# Varying a nanobody against a Streptomyces DUF1320 protein

An arginine projects from a helix of the DUF1320 domain-containing protein from Streptomyces, offering a binder both a charged tip for hydrogen bonds and a long carbon stem to lean on. Around it lies a helical surface of small, nonpolar and acidic side chains, the site addressed here by a nanobody.

Target sequence: MEEALTAYAYAYRVKHLEEQADAWHQTKRLTEYVTAVRDHATSLPPGQERTEIEAWLAFADARLQHLTESAPAPKLPSPPKPSGDDLKPFLGHWSPYGPRSY

Starting nanobody: EVQLLESGGGEVQPGGSLRLSCAASGFTISDYFMSWYRQAPGKQREWVSTISYTGVTTYAESVKGRFTISRDNAKNTLYLQMSSLRAEDTAVYYCAKSHLTKYNYVRGNPSWGQGTLVTVKP

The two are predicted to dock like this:
Amino acid sequence: MEEALTAYAYAYRVKHLEEQADAWHQTKRLTEYVTAVRDHATSLPPGQERTEIEAWLAFADARLQHLTESAPAPKLPSPPKPSGDDLKPFLGHWSPYGPRSY
Amino acid sequence: EVQLLESGGGEVQPGGSLRLSCAASGFTISDYFMSWYRQAPGKQREWVSTISYTGVTTYAESVKGRFTISRDNAKNTLYLQMSSLRAEDTAVYYCAKSHLTKYNYVRGNPSWGQGTLVTVKP
Repeated sequence: MEEALTAYAYAYRVKHLEEQADAWHQTKRLTEYVTAVRDHATSLPPGQERTEIEAWLAFADARLQHLTESAPAPKLPSPPKPSGDDLKPFLGHWSPYGPRSY
Repeated sequence: EVQLLESGGGEVQPGGSLRLSCAASGFTISDYFMSWYRQAPGKQREWVSTISYTGVTTYAESVKGRFTISRDNAKNTLYLQMSSLRAEDTAVYYCAKSHLTKYNYVRGNPSWGQGTLVTVKP
């Protein structure tokens, strides 16, 4: 029982870590894209094409602001109390890296 | 030091108009995408409008056709002309210096003013 509870907490925290890292990476990718698009627009003369790209950049900037404000603070999560169903994957085949190693 | 000071908020009747101002110091507003955001009680802050460093304006769908963003570069001041105001426009309005400039994407905290309250009476 204690080994299953330890494995459950570890798996919950690993999943939380991976989800937060993915969200951070999405923000990073969008920032890099926006920077490249701005550089392209700067190479264009004033006109309709540049105007349309700058409107796109305004949308993207607002989206990036939203993602940044919505990001949870990085902290070690406290997993919820497990049910029996939550613990089943960790009985008998316990691993510190998750319930199934293959 | 970057400072943004919003003003012009107040109480209006539905259908009324207000003009918000944002006096900027410590930077040149024409180098940046400049934006208005608003935050209603109990809600997350939402984007309202942006003016690019070349003067291209964009708006959230909820305000398009009713609000106009503009700036006066000589006064280093950003404006939001609001018309046809509705109860759902009641919020604290914030002026923001965007992360996006004509030179780079500036990582860090965005610069916000303290906000100005707009109340549309029922």

Numbering runs sequentially along each chain and follows no antibody scheme. The arginine is target Arg38, and it meets the nanobody's third binding loop, CDR3. CDR1, CDR2 and several framework residues lie along the target from Thr51 to Glu69.

All structures and changes in binding described here come from computation, with none measured in the lab. Each step makes one or two substitutions in the working design, the best nanobody so far, and is judged against it.

## Isoleucine in place of Phe33

Does this CDR1 position need a ring? Phe33 rests on target Leu57 and Ala58.

The substitution is predicted to diminish binding, so phenylalanine stays. The variant cannot be placed reliably on the target, but a broad ring probably covers this nonpolar patch better than a smaller, branched side chain.

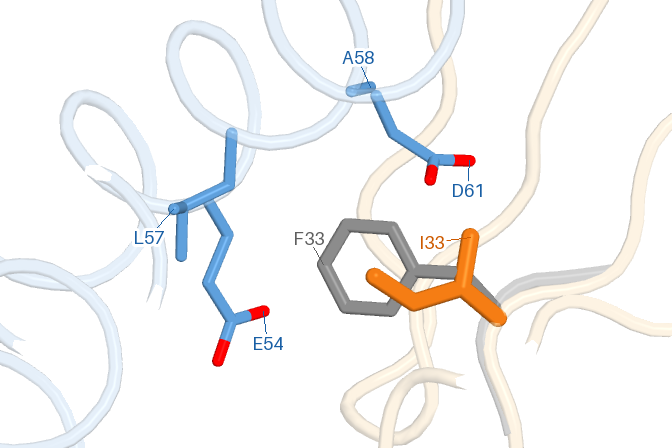
Isoleucine (orange) in place of Phe33 (gray), overlaid on the earlier pose, with target Glu54, Leu57, Ala58 and Asp61 in blue. Each close-up shows one of several predicted models, with close polar atoms joined by dashes; the discussion ignores those that don't recur across predictions.

## Tyrosine in place of Val56

What does a larger side chain do here in CDR2? Val56 sits against target Thr51, Glu54 and Ala55.

Predicted binding is reduced, and valine is kept. No dependable structure emerges, though tyrosine may be too bulky to sit so close to the helix.

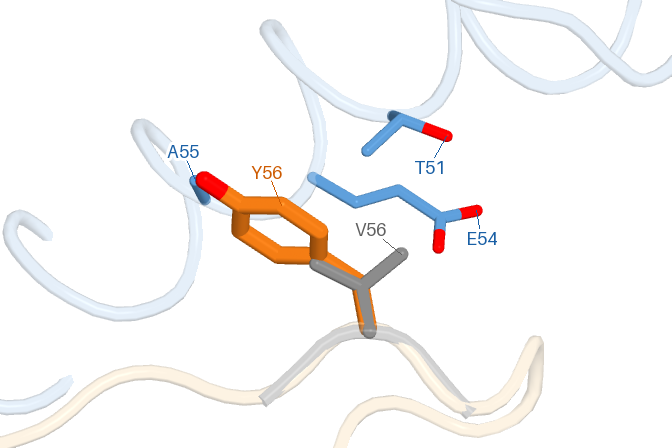
Tyrosine in place of Val56, overlaid on the earlier pose beside target Thr51, Glu54 and Ala55.

## Glutamate in place of Ser52, histidine in place of Leu100

How do an acid and a polar ring fare together? Ser52 hydrogen-bonds to target Glu54, while Leu100 nestles among target Val34, Arg38, Leu57 and Asp61.

The predicted effect is negative, and the pair is dropped. With the new contacts uncertain, either crowding beside target Glu54 or poorer nonpolar packing by histidine could be responsible.

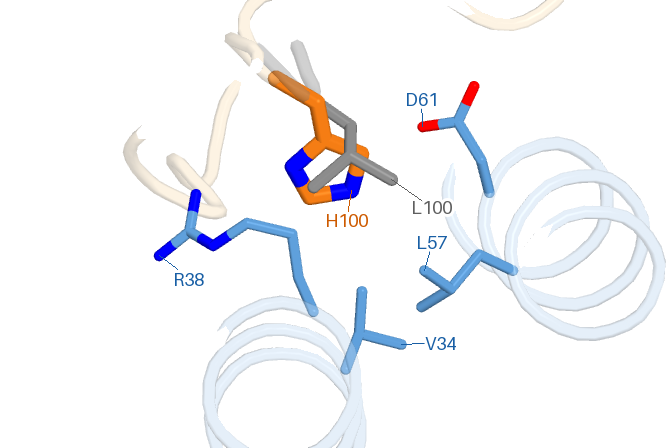
Histidine in place of Leu100, overlaid on the earlier pose among target Val34, Arg38, Leu57 and Asp61.

## Arginine in place of Tyr103

Does a positive charge matter at this CDR3 position? Tyr103 only grazes target Arg38.

Predicted binding is essentially unchanged, and tyrosine stays. The new arginine makes a backbone hydrogen bond with target Arg38, which suggests that the side chain itself has little part in the contact.

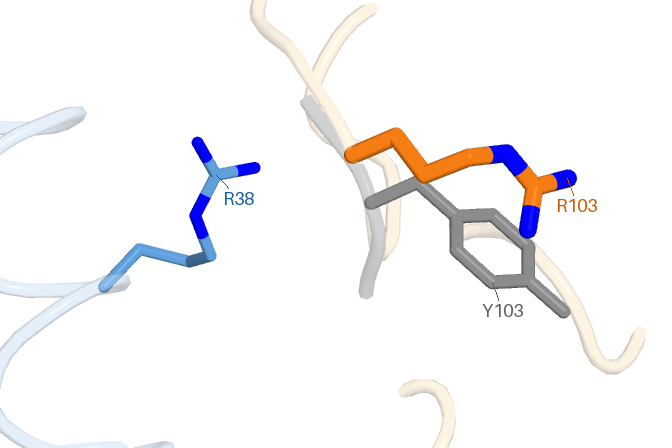
Arginine in place of Tyr103, near target Arg38.

## Aspartate in place of Val56

Can a small acid take valine's seat against target Thr51, Glu54 and Ala55?

This variant is predicted to bind more weakly and is set aside. Its position is unresolved, but target Glu54 may repel the aspartate. Together with the tyrosine result, this suggests a spot for something both compact and nonpolar.

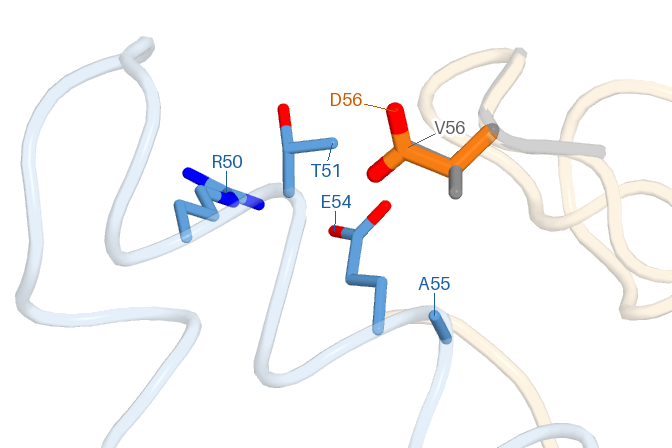
Aspartate in place of Val56, overlaid on the earlier pose beside target Arg50, Thr51, Glu54 and Ala55.

## Tyrosine in place of His99, aspartate in place of Leu100

What happens when two CDR3 neighbors change at once? His99 hydrogen-bonds to target Gln65, and Leu100 contacts target Val34, Arg38, Leu57 and Asp61.

The pair is predicted to be deleterious and is not kept. There is no trustworthy pose. An acid next to target Asp61 is a plausible cost, although the tyrosine could contribute too.

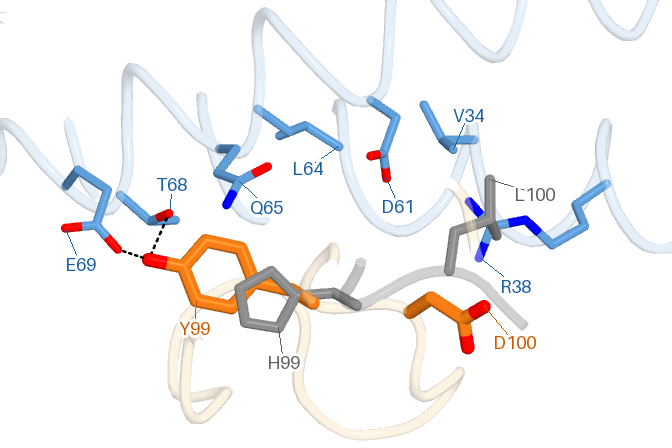
Tyrosine in place of His99 and aspartate in place of Leu100, with target Val34, Arg38, Asp61 and Gln65.

## Glutamate in place of Leu100

How does a longer acid do on its own? Leu100 touches both charges, target Arg38 and Asp61, as well as target Val34 and Leu57.

Glutamate is predicted to diminish binding, so leucine remains. The geometry is uncertain, but any attraction to the arginine seems insufficient to pay for removing a charge from water and setting it near another acid.

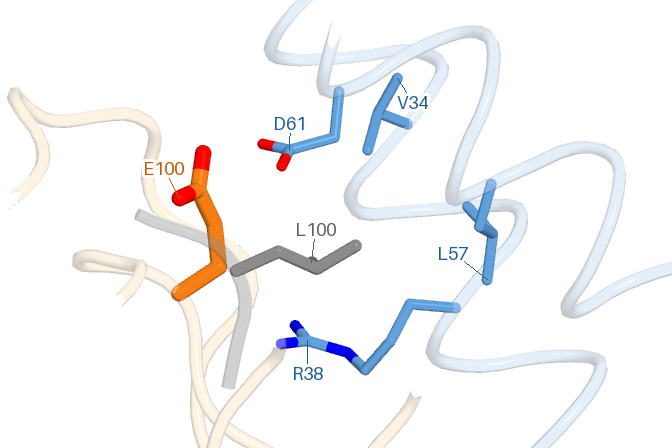
Glutamate in place of Leu100, overlaid on the earlier pose among target Val34, Arg38, Leu57 and Asp61.

## Tyrosine in place of Val56, leucine in place of Thr58

What does extra bulk do at two CDR2 positions? Val56 meets target Thr51, Glu54 and Ala55, and Thr58 lies over target Ala55 and Ala58.

Predicted binding is reduced, and both substitutions are discarded. The complex cannot be modelled with confidence. Since tyrosine is already unfavorable alone, this step says little about the leucine.

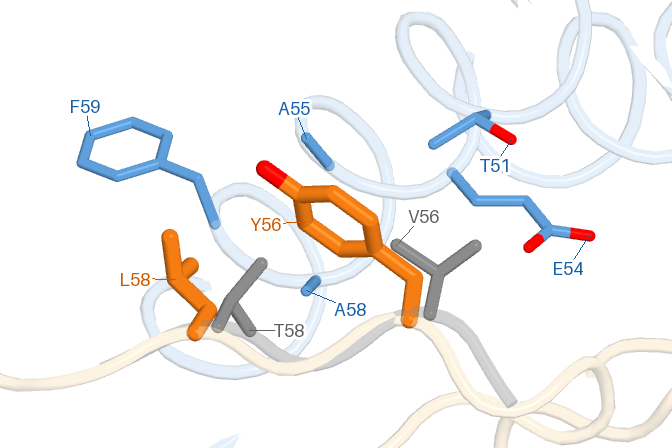
Tyrosine in place of Val56 and leucine in place of Thr58, with target Thr51, Glu54, Ala55, Ala58 and Phe59.

## Aspartate in place of Ser98

Can a carboxylate stand in for a hydroxyl? Ser98, in CDR3, hydrogen-bonds to target Asp61.

The predicted effect is negative, and serine stays. No clear pose is available, but serine can donate a hydrogen bond to the target's acid, whereas a second aspartate would probably repel it.

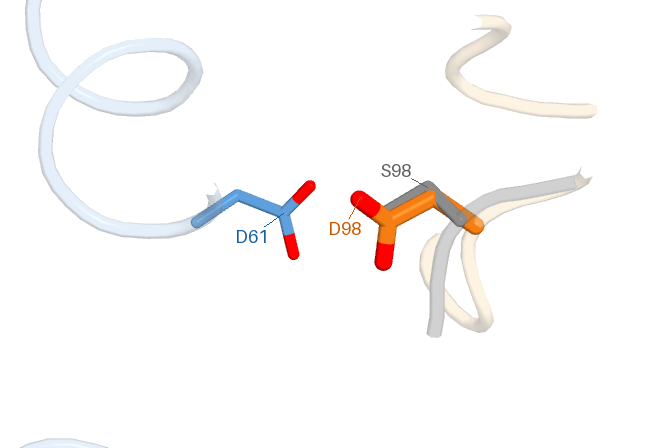
Aspartate in place of Ser98, overlaid on the earlier pose beside target Asp61.

## Arginine in place of both Ser52 and Lys102

How does the site respond to two arginines? Ser52 touches and hydrogen-bonds to target Glu54, while Lys102 hardly reaches target Arg38.

The variant is predicted to bind more weakly and goes no further. Its contacts are unresolved and the two effects inseparable. Arginine may be too long for serine's space, even with a charge that complements target Glu54.

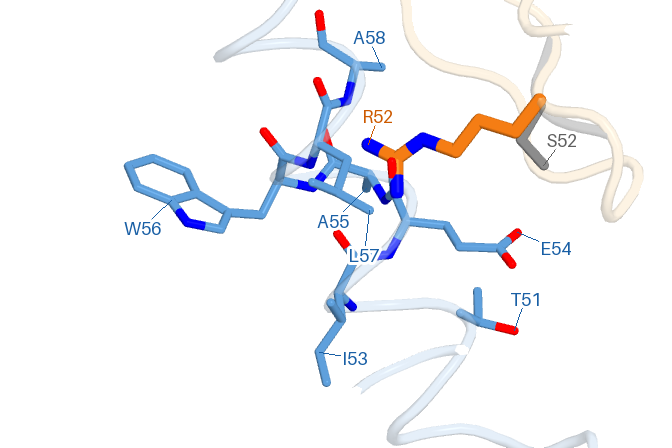
Arginine in place of Ser52, overlaid on the earlier pose along the target helix from Thr51 to Ala58.

## Glutamine in place of Asn104

Does a slightly longer amide make a difference? Asn104, in CDR3, has a backbone hydrogen bond with target Arg38.

The substitution is predicted to be neutral, and asparagine is retained. Glutamine makes the same backbone bond, which presumably depends little on side-chain length.

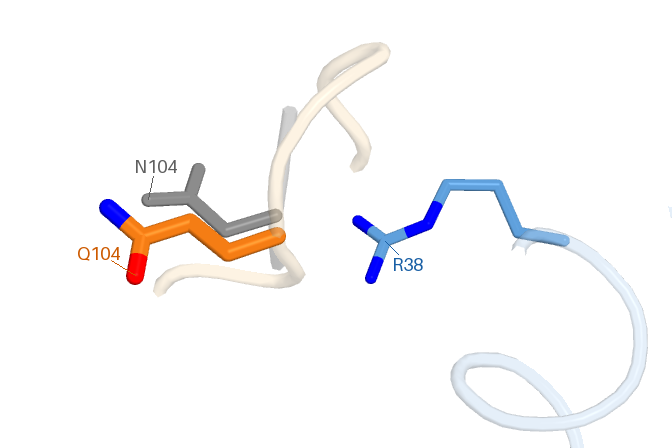
Glutamine in place of Asn104, near target Arg38.

## Methionine in place of Pro110

What follows when a rigid residue late in CDR3 becomes flexible? Pro110 just brushes target Gln65.

Methionine is predicted to boost binding and enters the working design. It lies against target Gln65 and forms a backbone hydrogen bond with it. Removing proline's ring frees the backbone and restores its amide hydrogen, which may permit that bond, while the longer side chain likely adds packing.

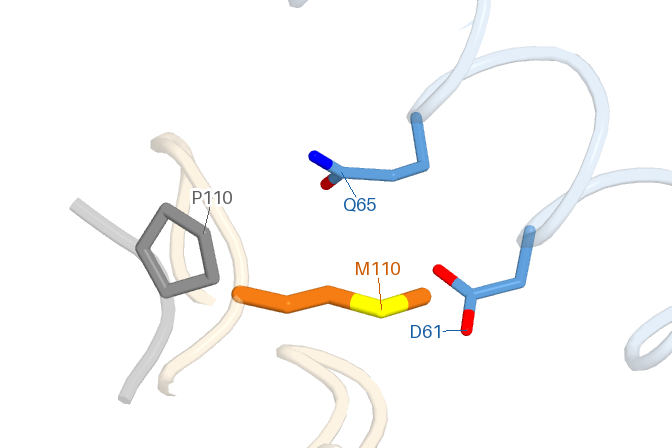
Methionine in place of Pro110, with target Asp61 and Gln65.

## Valine in place of Leu100

Will a shorter nonpolar residue serve? In the working design, Leu100 presses against target Arg38, Leu57 and Asp61.

Predicted binding is sharply reduced, so leucine stays. The variant has no reliable pose. Being nonpolar is apparently not enough: valine branches closer to the backbone and probably lacks leucine's reach.

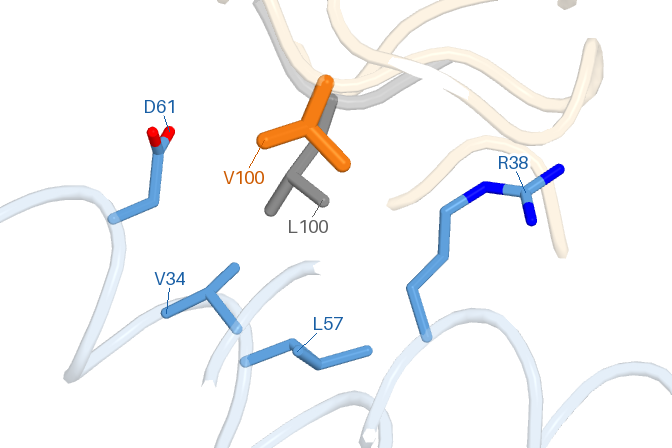
Valine in place of Leu100, overlaid on the earlier pose among target Val34, Arg38, Leu57 and Asp61.

## Valine in place of Thr58

What does trading a hydroxyl for a methyl do in CDR2? Thr58 covers target Ala55 and Ala58.

The predicted effect is positive, and valine is carried forward. It covers the same alanines, and the binder's Val56 regains a contact with target Ala55. Alanine side chains offer no partner to a hydroxyl, so a nonpolar residue of nearly the same shape likely suits them better.

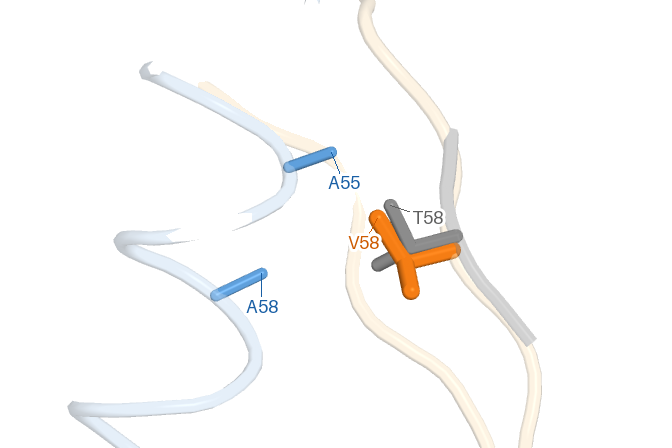
Valine in place of Thr58, facing target Ala55 and Ala58.

## Leucine in place of Thr101, phenylalanine in place of Tyr105

How does CDR3 fare without two hydroxyls? Thr101 now only skims target Arg38, while Tyr105 lies across target Thr31, Val34, Thr35 and Leu64.

The pair is predicted to be strongly deleterious and is dropped. Leu101 meets target Thr35 and Arg38, but Phe105 moves to target Trp24 and Pro74. Despite some new contacts elsewhere, the binder's Leu100 loses target Leu57, and its Lys102 loses a backbone bond to target Arg38. The loop appears to rearrange, and either substitution could be the cause.

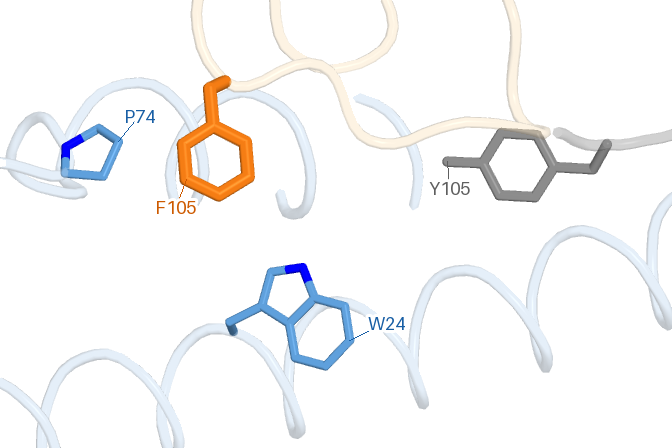
Phenylalanine in place of Tyr105, with the earlier binder overlaid on the new pose near target Trp24 and Pro74.

## Leucine in place of Phe33, tryptophan in place of Met110

What if CDR1 gives up a ring and CDR3 takes one on? Phe33 contacts target Leu57 and Ala58. Met110 touches target Asp61 and Gln65, with a backbone bond to the latter.

Together they are predicted to diminish binding, and neither is kept. Leu33 touches target Leu57 and Asp61, while Trp110 hydrogen-bonds to target Asp61 and lies on Leu64, Gln65 and Thr68. The nanobody shifts, and its Leu100 loses target Arg38, Leu57 and Asp61, which may outweigh the new contacts.

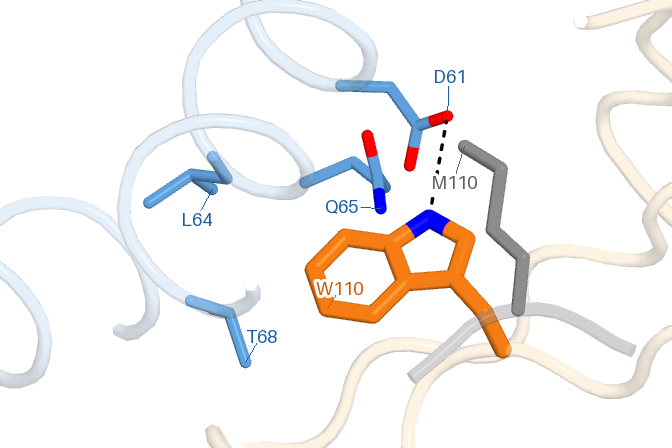
Tryptophan in place of Met110, with target Asp61, Leu64, Gln65 and Thr68.

## Asparagine in place of Leu100

Can a polar residue of similar shape fill leucine's space among target Arg38, Leu57 and Asp61?

The variant is predicted to bind more weakly, leaving the working design as it is. Asparagine scarcely touches those residues, and the binder's Lys102 loses its backbone bond to target Arg38. This position seems to need leucine's nonpolar character as well as its reach.

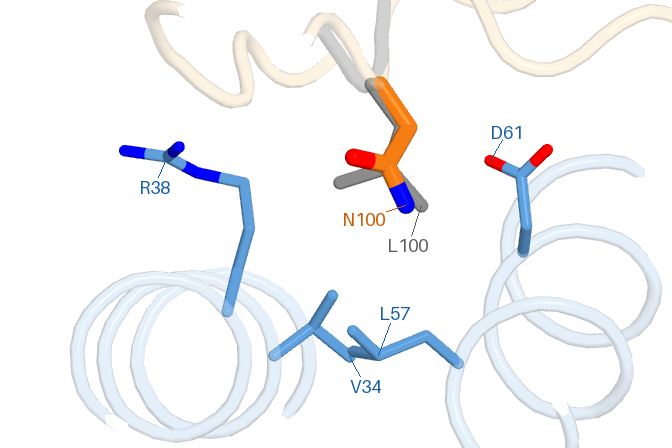
Asparagine in place of Leu100, with target Val34, Arg38, Leu57 and Asp61.

## Tyrosine in place of Ser52, leucine in place of Val58

How do larger residues sit along this helix? Ser52 hydrogen-bonds to target Glu54, and Val58 rests on target Ala55 and Ala58.

The predicted effect is strongly negative, so serine and valine remain. No convincing pose emerges. Either side chain, or both, might hold CDR2 too far from the helix.

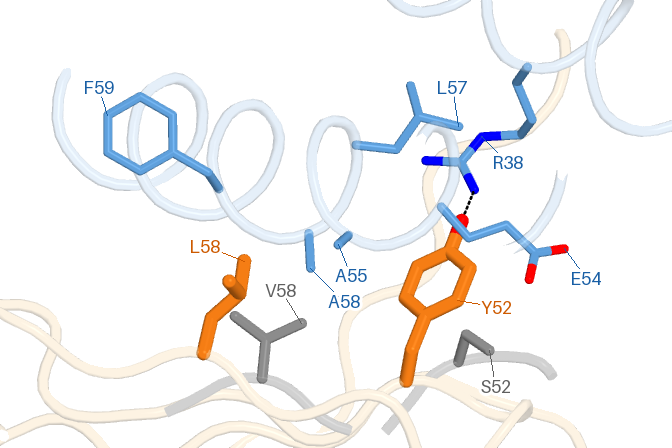
Tyrosine in place of Ser52 and leucine in place of Val58, with target Glu54, Ala55, Leu57 and Ala58.

## Tyrosine in place of Thr54, serine in place of Thr101

What happens when one threonine grows and another shrinks? The binder's Thr54 touches and hydrogen-bonds to target Glu54, while Thr101 makes only glancing contact with target Arg38.

Predicted binding is improved, and both substitutions join the working design. Tyr54 gives up the hydrogen bond but lies against target Arg50 and Glu54, and Ser101 makes a backbone bond to target Arg38. The binder's Arg107 leaves target Thr31, settles against target Trp24 and bonds to its backbone. The gain could come from the ring covering two long side chains, from a better-seated CDR3, or from both.

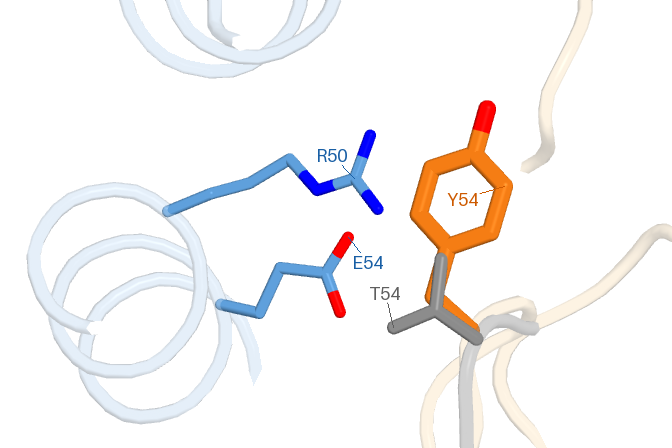
Tyrosine in place of Thr54, with target Arg50 and Glu54.

## The resulting nanobody

The best design overall has tyrosine in place of Thr54, valine in place of Thr58, serine in place of Thr101 and methionine in place of Pro110. It is predicted to bind far more tightly than the start, with moderate confidence in the modelled interface.

Final sequence: EVQLLESGGGEVQPGGSLRLSCAASGFTISDYFMSWYRQAPGKQREWVSTISYYGVTVYAESVKGRFTISRDNAKNTLYLQMSSLRAEDTAVYYCAKSHLSKYNYVRGNMSWGQGTLVTVKP

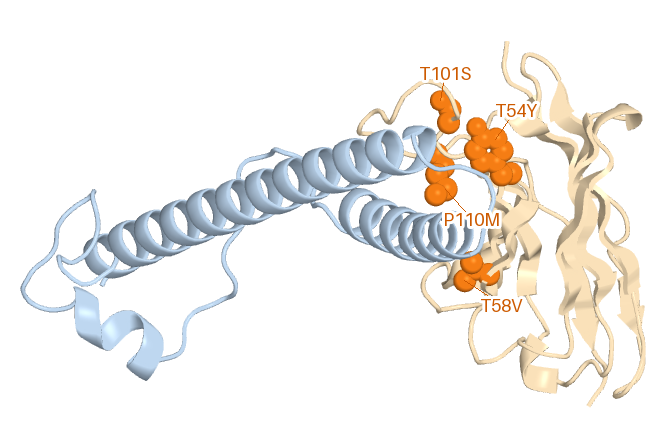
The whole final complex, with the target in pale blue, the binder in pale orange and the side chains that differ from the start as orange spheres.

## What this target wants from a binder

The predictions favor closely fitted nonpolar side chains at the center. The binder's Leu100 reaches target Arg38, Leu57 and Asp61, and shorter, polar or acidic replacements all reduce predicted binding. Phe33 supplies a ring over target Leu57 and Ala58, while compact valines at binder positions 56 and 58 suit the surface around target Ala55.

Facing target Glu54 and Asp61, the predictions favor small hydrogen-bond donors, the binder's Ser52 and Ser98, although position 52 is only ever changed alongside another. Methionine is preferred to proline at binder position 110, where it joins framework Tyr37 and Trp112 around target Gln65. The binder's Tyr54 and Ser101 are favored as a pair. CDR3 bonds to target Arg38 through its backbone, which may explain why positions 103 and 104 tolerate the substitutions tried.

The things to avoid, by these predictions, are acids beside the target's acids, bulk where CDR2 lies close to the helix, and changes that gain contacts elsewhere while pulling the binder's Leu100 from its seat.